# Substitutions in an antibody Fv against an anti-sigma factor antagonist

Target, an anti-sigma factor antagonist from a Nitrospinota bacterium (residues unprefixed): MKCETRKVGNVTIFGIVGDVVFSHLNEIRETIKKEMAEATTNKFLLDLTKVGMIDSAGVGFIVSVYKTVLSNKGSFALINPNEAVESVLQTVGLTRLFKVFESEDEAIKAI

Starting Fv (heavy chain H:, light chain L:, each numbered sequentially): VH: QVQLQQSGTELVMPGASVKMSCKASGYSFTDAFIHWVKQRPGQGLEWIGSIFTFIGNTSHNEKFKGKATLTVDESSSTAYMQLSSLTSEDSAVYFCSRHSHDDGVLAYWGQGTSVTVSS VL: DIVLTQSPAILSVSPGERVSFSCRASQNVRENLHWYQQRTNESPRLIIKYVSTLESGIPSRFSGSGSGTDFTLSINSVESEDIADYYCQQFYNFLVTFGGGTKLELK

All structures and binding effects here are computed, not measured, and may be mistaken.

## Trial 1: H:D103V and L:F94Y

H:D103 in CDR-H3 rests on F22, and L:F94 in CDR-L3 packs against D55, S56, V59, V88 and V92. The double substitution ranks far lower than the starting design, which remains the incumbent.

The valine moves to S56 and V59, and neighbouring H:D102 loses its backbone hydrogen bond to R29. The tyrosine packs only on T91. Its hydroxyl may suit the largely nonpolar patch poorly, but either change could be responsible.

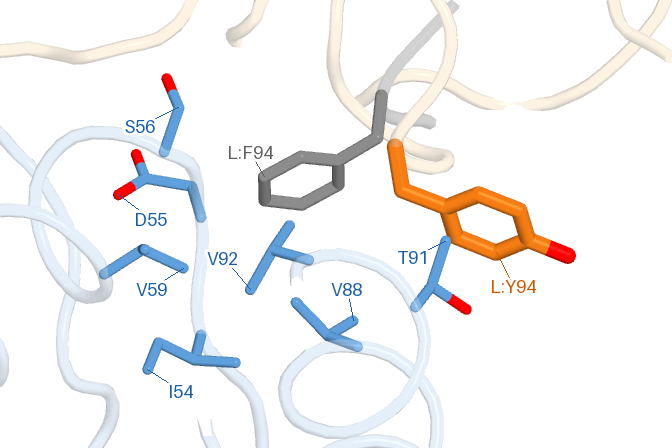
L:F94Y near V59, V88, T91 and V92, with the old side chain gray, the new one orange and target residues blue. Only one of the repeated predictions is pictured each time, with dashes for its possible hydrogen bonds; the description keeps to bonds found in a majority of the models.

## Trial 2: H:N57H

H:N57 in CDR-H2 packs on V92 and hydrogen-bonds to R96 and the T91 backbone. Predicted binding is stronger with histidine, and this design becomes the incumbent.

The ring preserves those interactions and adds G93. Elsewhere, H:F52 reaches L97, and hydrogen bonds form from the H:T30 backbone to K67 and from L:Y50 to S56. The benefit may come from this broader settling of the loops.

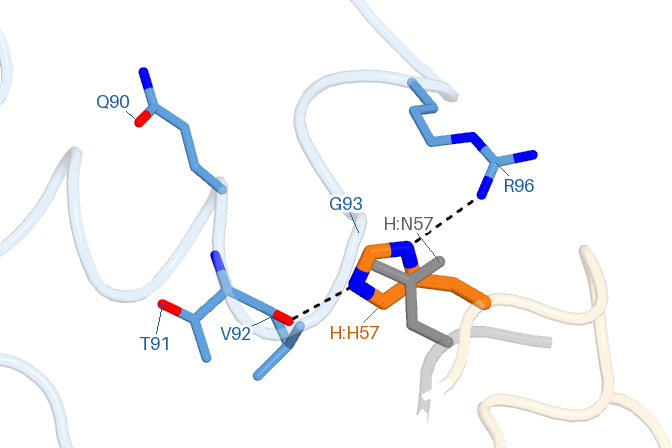
H:N57H beside T91, V92, G93 and R96.

## Trial 3: H:H57N and H:D103E

H:H57, which contacts T91, V92, G93 and R96, reverts to asparagine, while H:D103, now only grazing F22 and A57, is lengthened. The pair comes out behind in the prediction.

Asparagine keeps the local hydrogen bonds, and glutamate remains just as peripheral. The H:T30 bond to K67 disappears, as does packing of H:F52 on L97 and H:F33 on V59. Undoing trial 2 could account for the decline without any harm from glutamate.

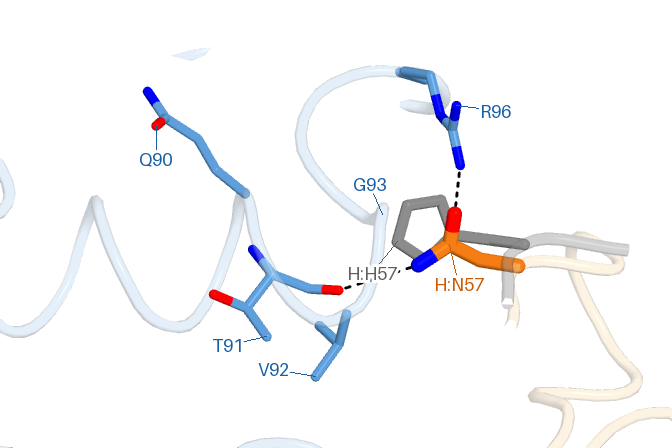
H:H57N beside T91, V92, G93 and R96.

## Trial 4: H:F52Y and L:K49R

H:F52 in CDR-H2 sits against V63, L94 and L97; the framework residue L:K49 only brushes F22. By the model, this variant is much less likely to bind.

Tyrosine retains only L94, and H:F33 loses V59. Arginine stays as marginal as lysine, so the likelier cause, though not isolated, is a hydroxyl forced among aliphatic side chains.

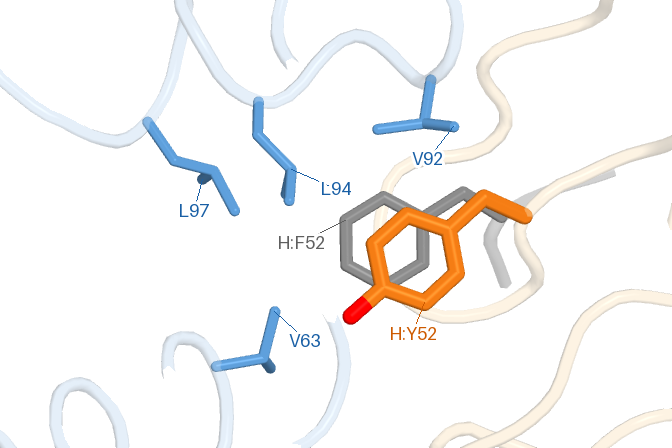
H:F52Y among V63, V92, L94 and L97.

## Trial 5: L:T53I

L:T53 in CDR-L2 leans on F22. With isoleucine the rank is essentially unchanged, and the incumbent stays.

F22 remains the partner. H:H57 gains packing on R96, while L:Y50 loses its bond to S56. Either β-branched side chain seems adequate here.

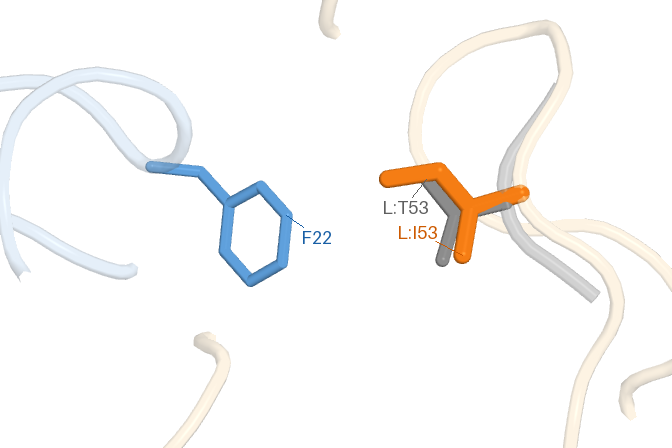
L:T53I next to F22.

## Trial 6: L:E31Q

L:E31 in CDR-L1 hydrogen-bonds to S23 but lies near the like-charged D55. The neutral amide comes out level in the prediction and is not retained.

Glutamine makes no lasting contact with the target. Relief of repulsion may offset the lost hydrogen bond.

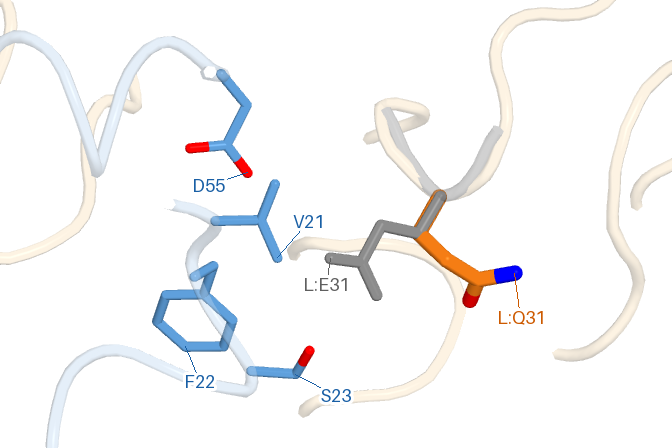
L:E31Q near F22, S23 and D55.

## Trial 7: L:R30Q and L:F94Y

L:R30 in CDR-L1 lightly touches M53, while L:F94 covers D55, S56, V59, V88 and V92. Together the substitutions are predicted to impair binding.

Glutamine packs on M53, but tyrosine gives up D55 and V88. As in trial 1, a reduced footprint casts suspicion on the hydroxyl, although L:F94Y is again accompanied by another change.

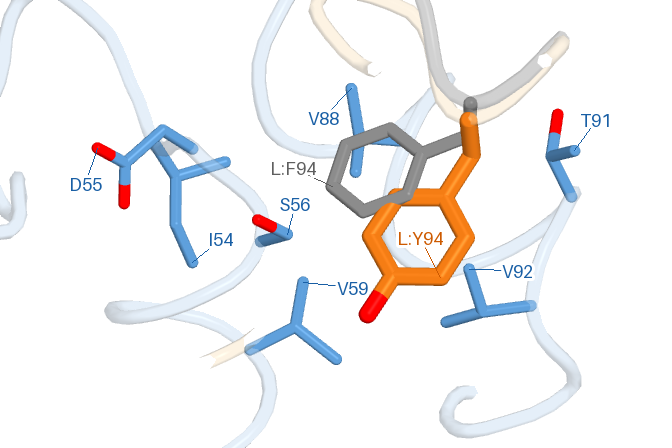
L:F94Y near D55, S56, V59, V88 and V92.

## Trial 8: H:D102E

H:D102 in CDR-H3 forms a backbone hydrogen bond with R29. Glutamate makes no appreciable difference to predicted binding, so the incumbent stands.

The bond survives, although the one between H:T30 and K67 does not. An interaction made through the backbone plausibly tolerates a longer side chain.

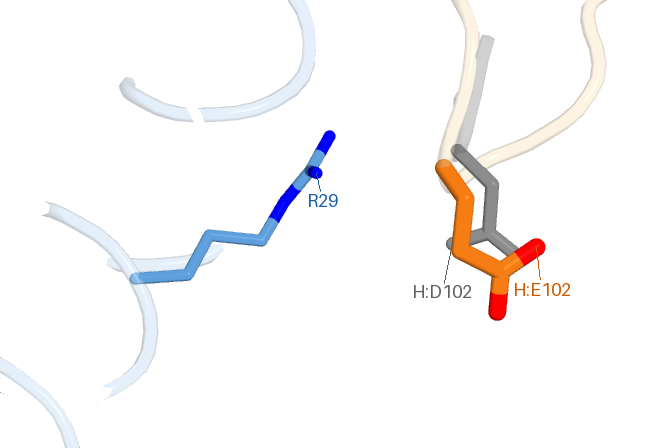
H:D102E beside R29.

## Trial 9: H:F54W and H:I55V

In CDR-H2, H:F54 packs on Y66 and L97, and H:I55 on G93, R96 and L97. This combination ranks higher and takes over as the incumbent.

Tryptophan keeps Y66 and L97 and extends to V63, K67 and L70. Valine gives up G93 but adds a backbone hydrogen bond to R96, and H:D31 now packs on K67. The larger indole probably covers this helical face better, perhaps helped by a smaller neighbour; their separate contributions are unknown.

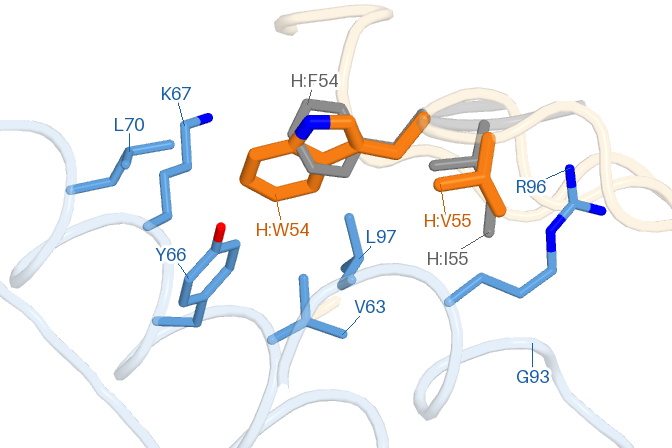
H:F54W and H:I55V against V63, Y66, K67, L70, R96 and L97.

## Trial 10: H:D103L and L:F91W

H:D103 lies against F22, and L:F91 in CDR-L3 against S56. Predicted binding is weaker for the pair.

Tryptophan finds no partner beyond S56. Leucine shifts to V59 and G60, and the H:D102 bond to R29 is lost, along with H:F33 packing on V59. A new L:N32 hydrogen bond to D55 apparently cannot compensate. The echo of trial 1 suggests that a hydrophobic residue at H:103 pulls CDR-H3 out of place.

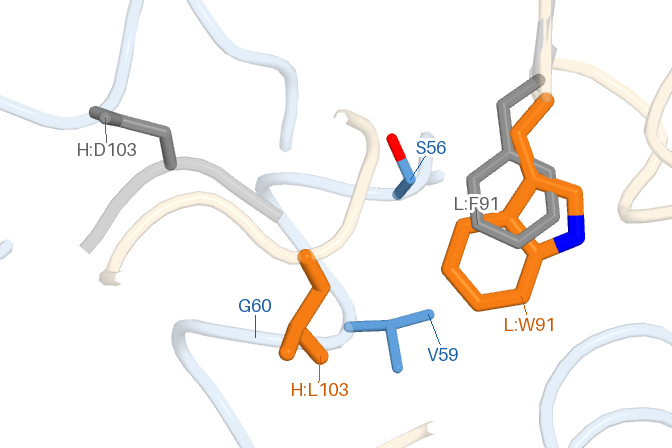
H:D103L and L:F91W near S56, V59 and G60, with the old binder laid onto the new pose.

## Trial 11: H:D102E

The substitution returns on the newer incumbent, where H:D102 still makes its backbone bond to R29. The variant ranks about the same and is set aside.

The bond again persists, supporting the idea that either acidic side chain serves.

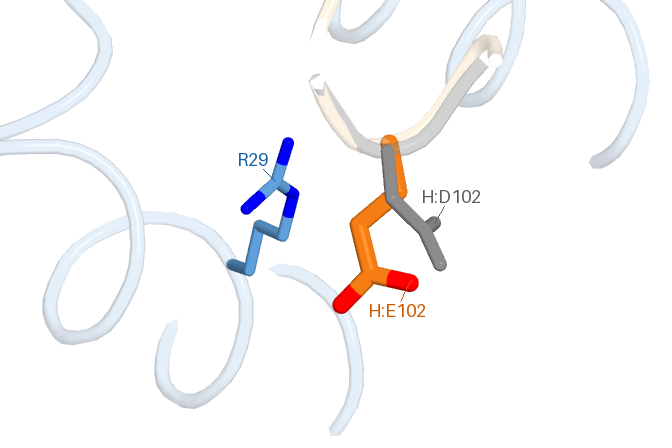
H:D102E with target residue R29.

## Trial 12: L:K49L and L:Y50P

L:K49 has no stable target contact, whereas L:Y50 in CDR-L2 packs on F22 and hydrogen-bonds to S56. The substitutions are predicted to impair binding severely.

The model cannot place this variant reliably, so its contacts are unknown. Proline removes both aromatic ring and hydroxyl and constrains the backbone, making it the likelier cause, though the framework change may contribute.

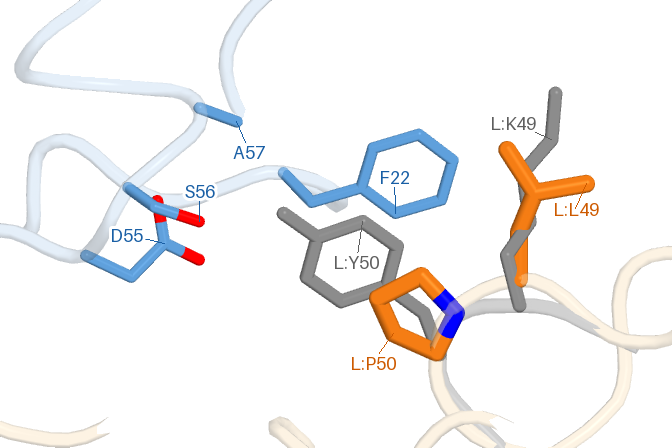
L:Y50P and L:K49L near F22, S56 and A57, with the variant laid onto the earlier design's pose.

## Trial 13: L:T53I

L:T53, still resting on F22, is again exchanged for isoleucine. The prediction hardly moves, and threonine stays.

Isoleucine holds F22, and H:H101 picks up G60. Extra hydrophobicity at L:53 appears to offer little in either background.

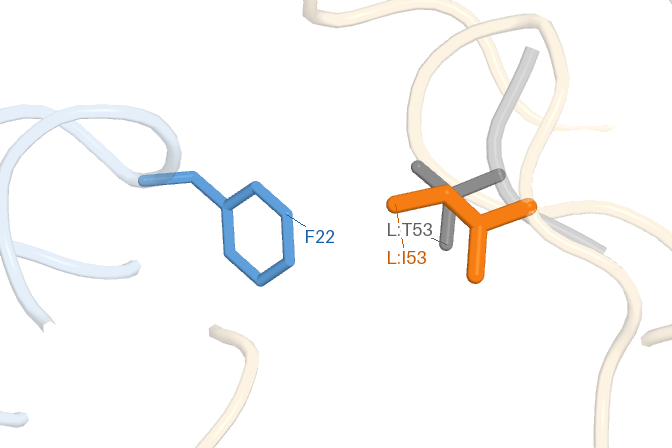
L:T53I against F22.

## Trial 14: L:N32K

L:N32 in CDR-L1 makes only glancing contact with D55. Lysine comes out far behind in the prediction.

Despite its opposite charge, it forms no steady interaction with D55 or any other target residue. The pose shifts: H:D31 loses its packing and salt bridge with K67, and H:F33 trades V59 for S56 and V92. There may be too little room for the long side chain.

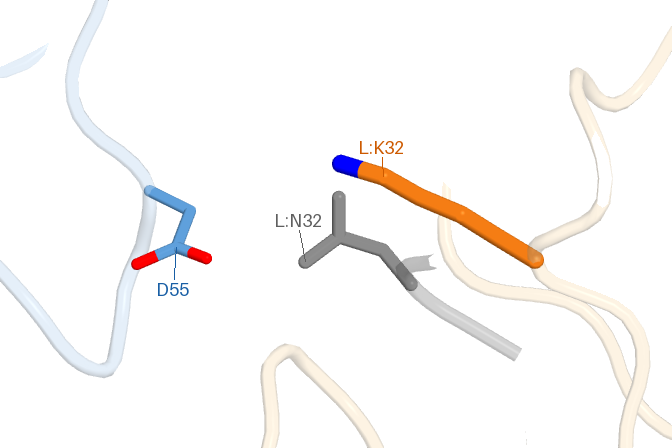
L:N32K near D55.

## Trial 15: H:H57N and H:H99L

H:H57 hydrogen-bonds to the T91 backbone and packs on V92, G93 and R96; H:H99 in CDR-H3 just skims S56. By the model, the variant is more likely to bind, and it becomes the incumbent.

Asparagine loses R96 but bonds to the backbones of both T91 and V92. Leucine hardly reaches S56, so target contacts do not explain any effect it has. Since histidine led at H:57 in trial 2, either the preference depends on the surrounding residues or leucine helps indirectly, perhaps by supporting CDR-H3.

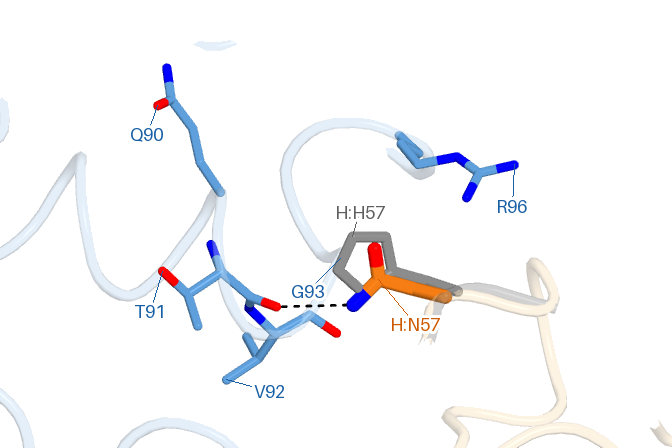
H:H57N beside T91, V92, G93 and R96.

## Trial 16: H:F52D and H:S59Q

In CDR-H2, H:F52 packs on L94 and L97, while H:S59 scarcely meets T91. Predicted binding is much weaker after these changes.

Glutamine gains a hydrogen bond to the T91 backbone, but aspartate leaves both leucines and only grazes V92. H:D31 and H:F33 also lose packing. Replacing an aromatic ring with a charge on this nonpolar surface probably outweighs the new bond.

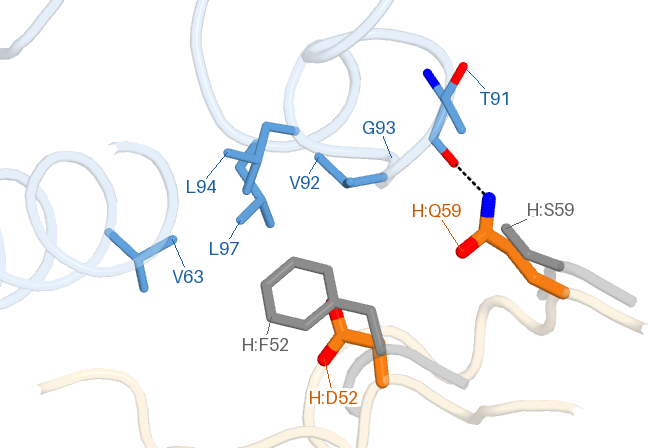
H:F52D and H:S59Q near T91, V92, L94 and L97.

## Trial 17: H:F33I and L:F91L

H:F33 in CDR-H1 spans V59 and V92, and L:F91 rests on S56. Exchanging both rings for aliphatic side chains ranks far lower.

Leucine keeps S56, but isoleucine has no persistent target contact. H:F52 and H:W54 pick up V92, and H:F52 abandons L94 and L97. This looks like neighbours moving into a gap at H:33, though L:F91L may share the cost.

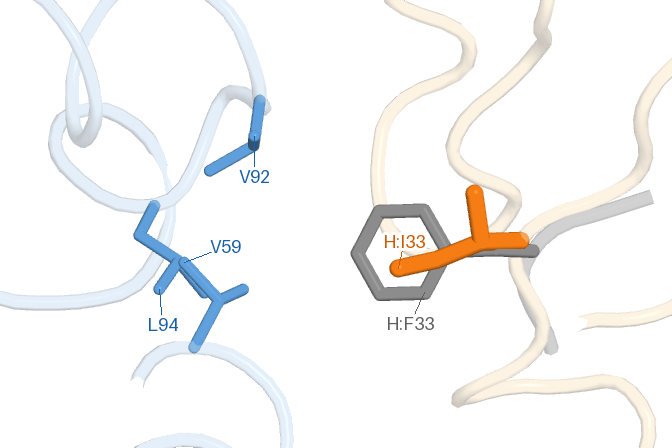
H:F33I near V59, V92 and L94.

## Trial 18: H:V55S and L:F91N

H:V55 packs on R96 and L97 and makes a backbone bond to R96; L:F91 contacts S56. The smaller, polar replacements leave the design much less likely to bind, by the model.

Serine retains only its packing on R96, and asparagine hardly touches S56. L:T53 loses F22 and L:F94 loses D55. Reduced nonpolar coverage at either site could explain the drop.

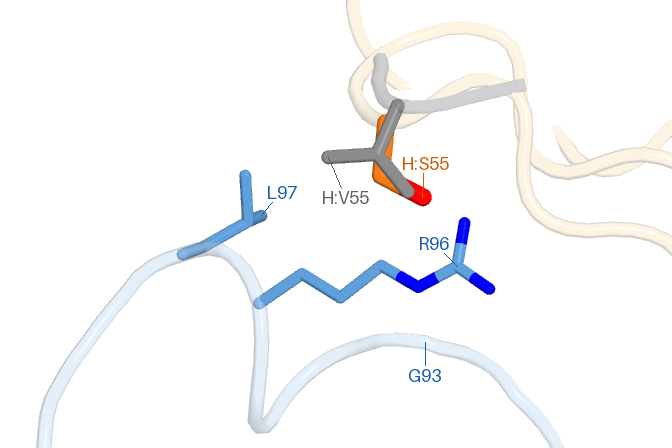
H:V55S beside G93, R96 and L97.

## The resulting design

The best design is that of trial 15, carrying H:F54W, H:I55V and H:H99L, with H:57 back at its original asparagine. It ranks far higher than the start, and its predicted interface is confident.

Final sequence: VH: QVQLQQSGTELVMPGASVKMSCKASGYSFTDAFIHWVKQRPGQGLEWIGSIFTWVGNTSHNEKFKGKATLTVDESSSTAYMQLSSLTSEDSAVYFCSRLSHDDGVLAYWGQGTSVTVSS VL: DIVLTQSPAILSVSPGERVSFSCRASQNVRENLHWYQQRTNESPRLIIKYVSTLESGIPSRFSGSGSGTDFTLSINSVESEDIADYYCQQFYNFLVTFGGGTKLELK

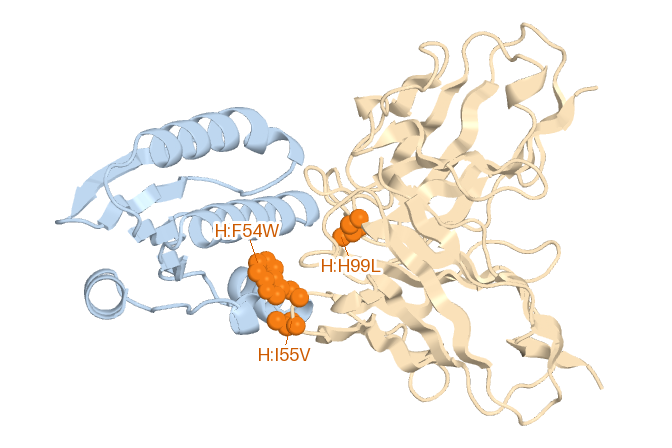
The final complex, with the target pale blue, the binder pale orange and side chains that differ from the start as orange spheres.

## What the target wants

The predictions favor aromatic coverage of the target's nonpolar helical surfaces: H:F33 on V59 and V92, H:F52 on L94 and L97, and L:F94 on V59, V88 and V92. The broad face formed by V63, Y66, K67, L70 and L97 accommodates H:W54, paired with a compact hydrophobic H:V55. In the light chain, L:Y50 covers F22, L:F91 meets S56 and L:Y92 meets M53.

Polar contacts complete the modelled interface. H:D31 forms a salt bridge with K67, H:102 and H:G104 make backbone bonds to R29 and S56, and H:57 needs a donor for the T91 backbone, with asparagine alongside H:L99 in the best design. There is latitude for threonine or isoleucine at L:53, glutamate or glutamine at L:31, and either acid at H:102.

The predictions disfavor lysine at L:32, even with D55 nearby. With less certainty, because these changes come in pairs, they also argue against polar groups at H:52, H:55 and L:94, hydrophobic residues at H:103, proline at L:50, and replacing phenylalanine at H:33 or L:91.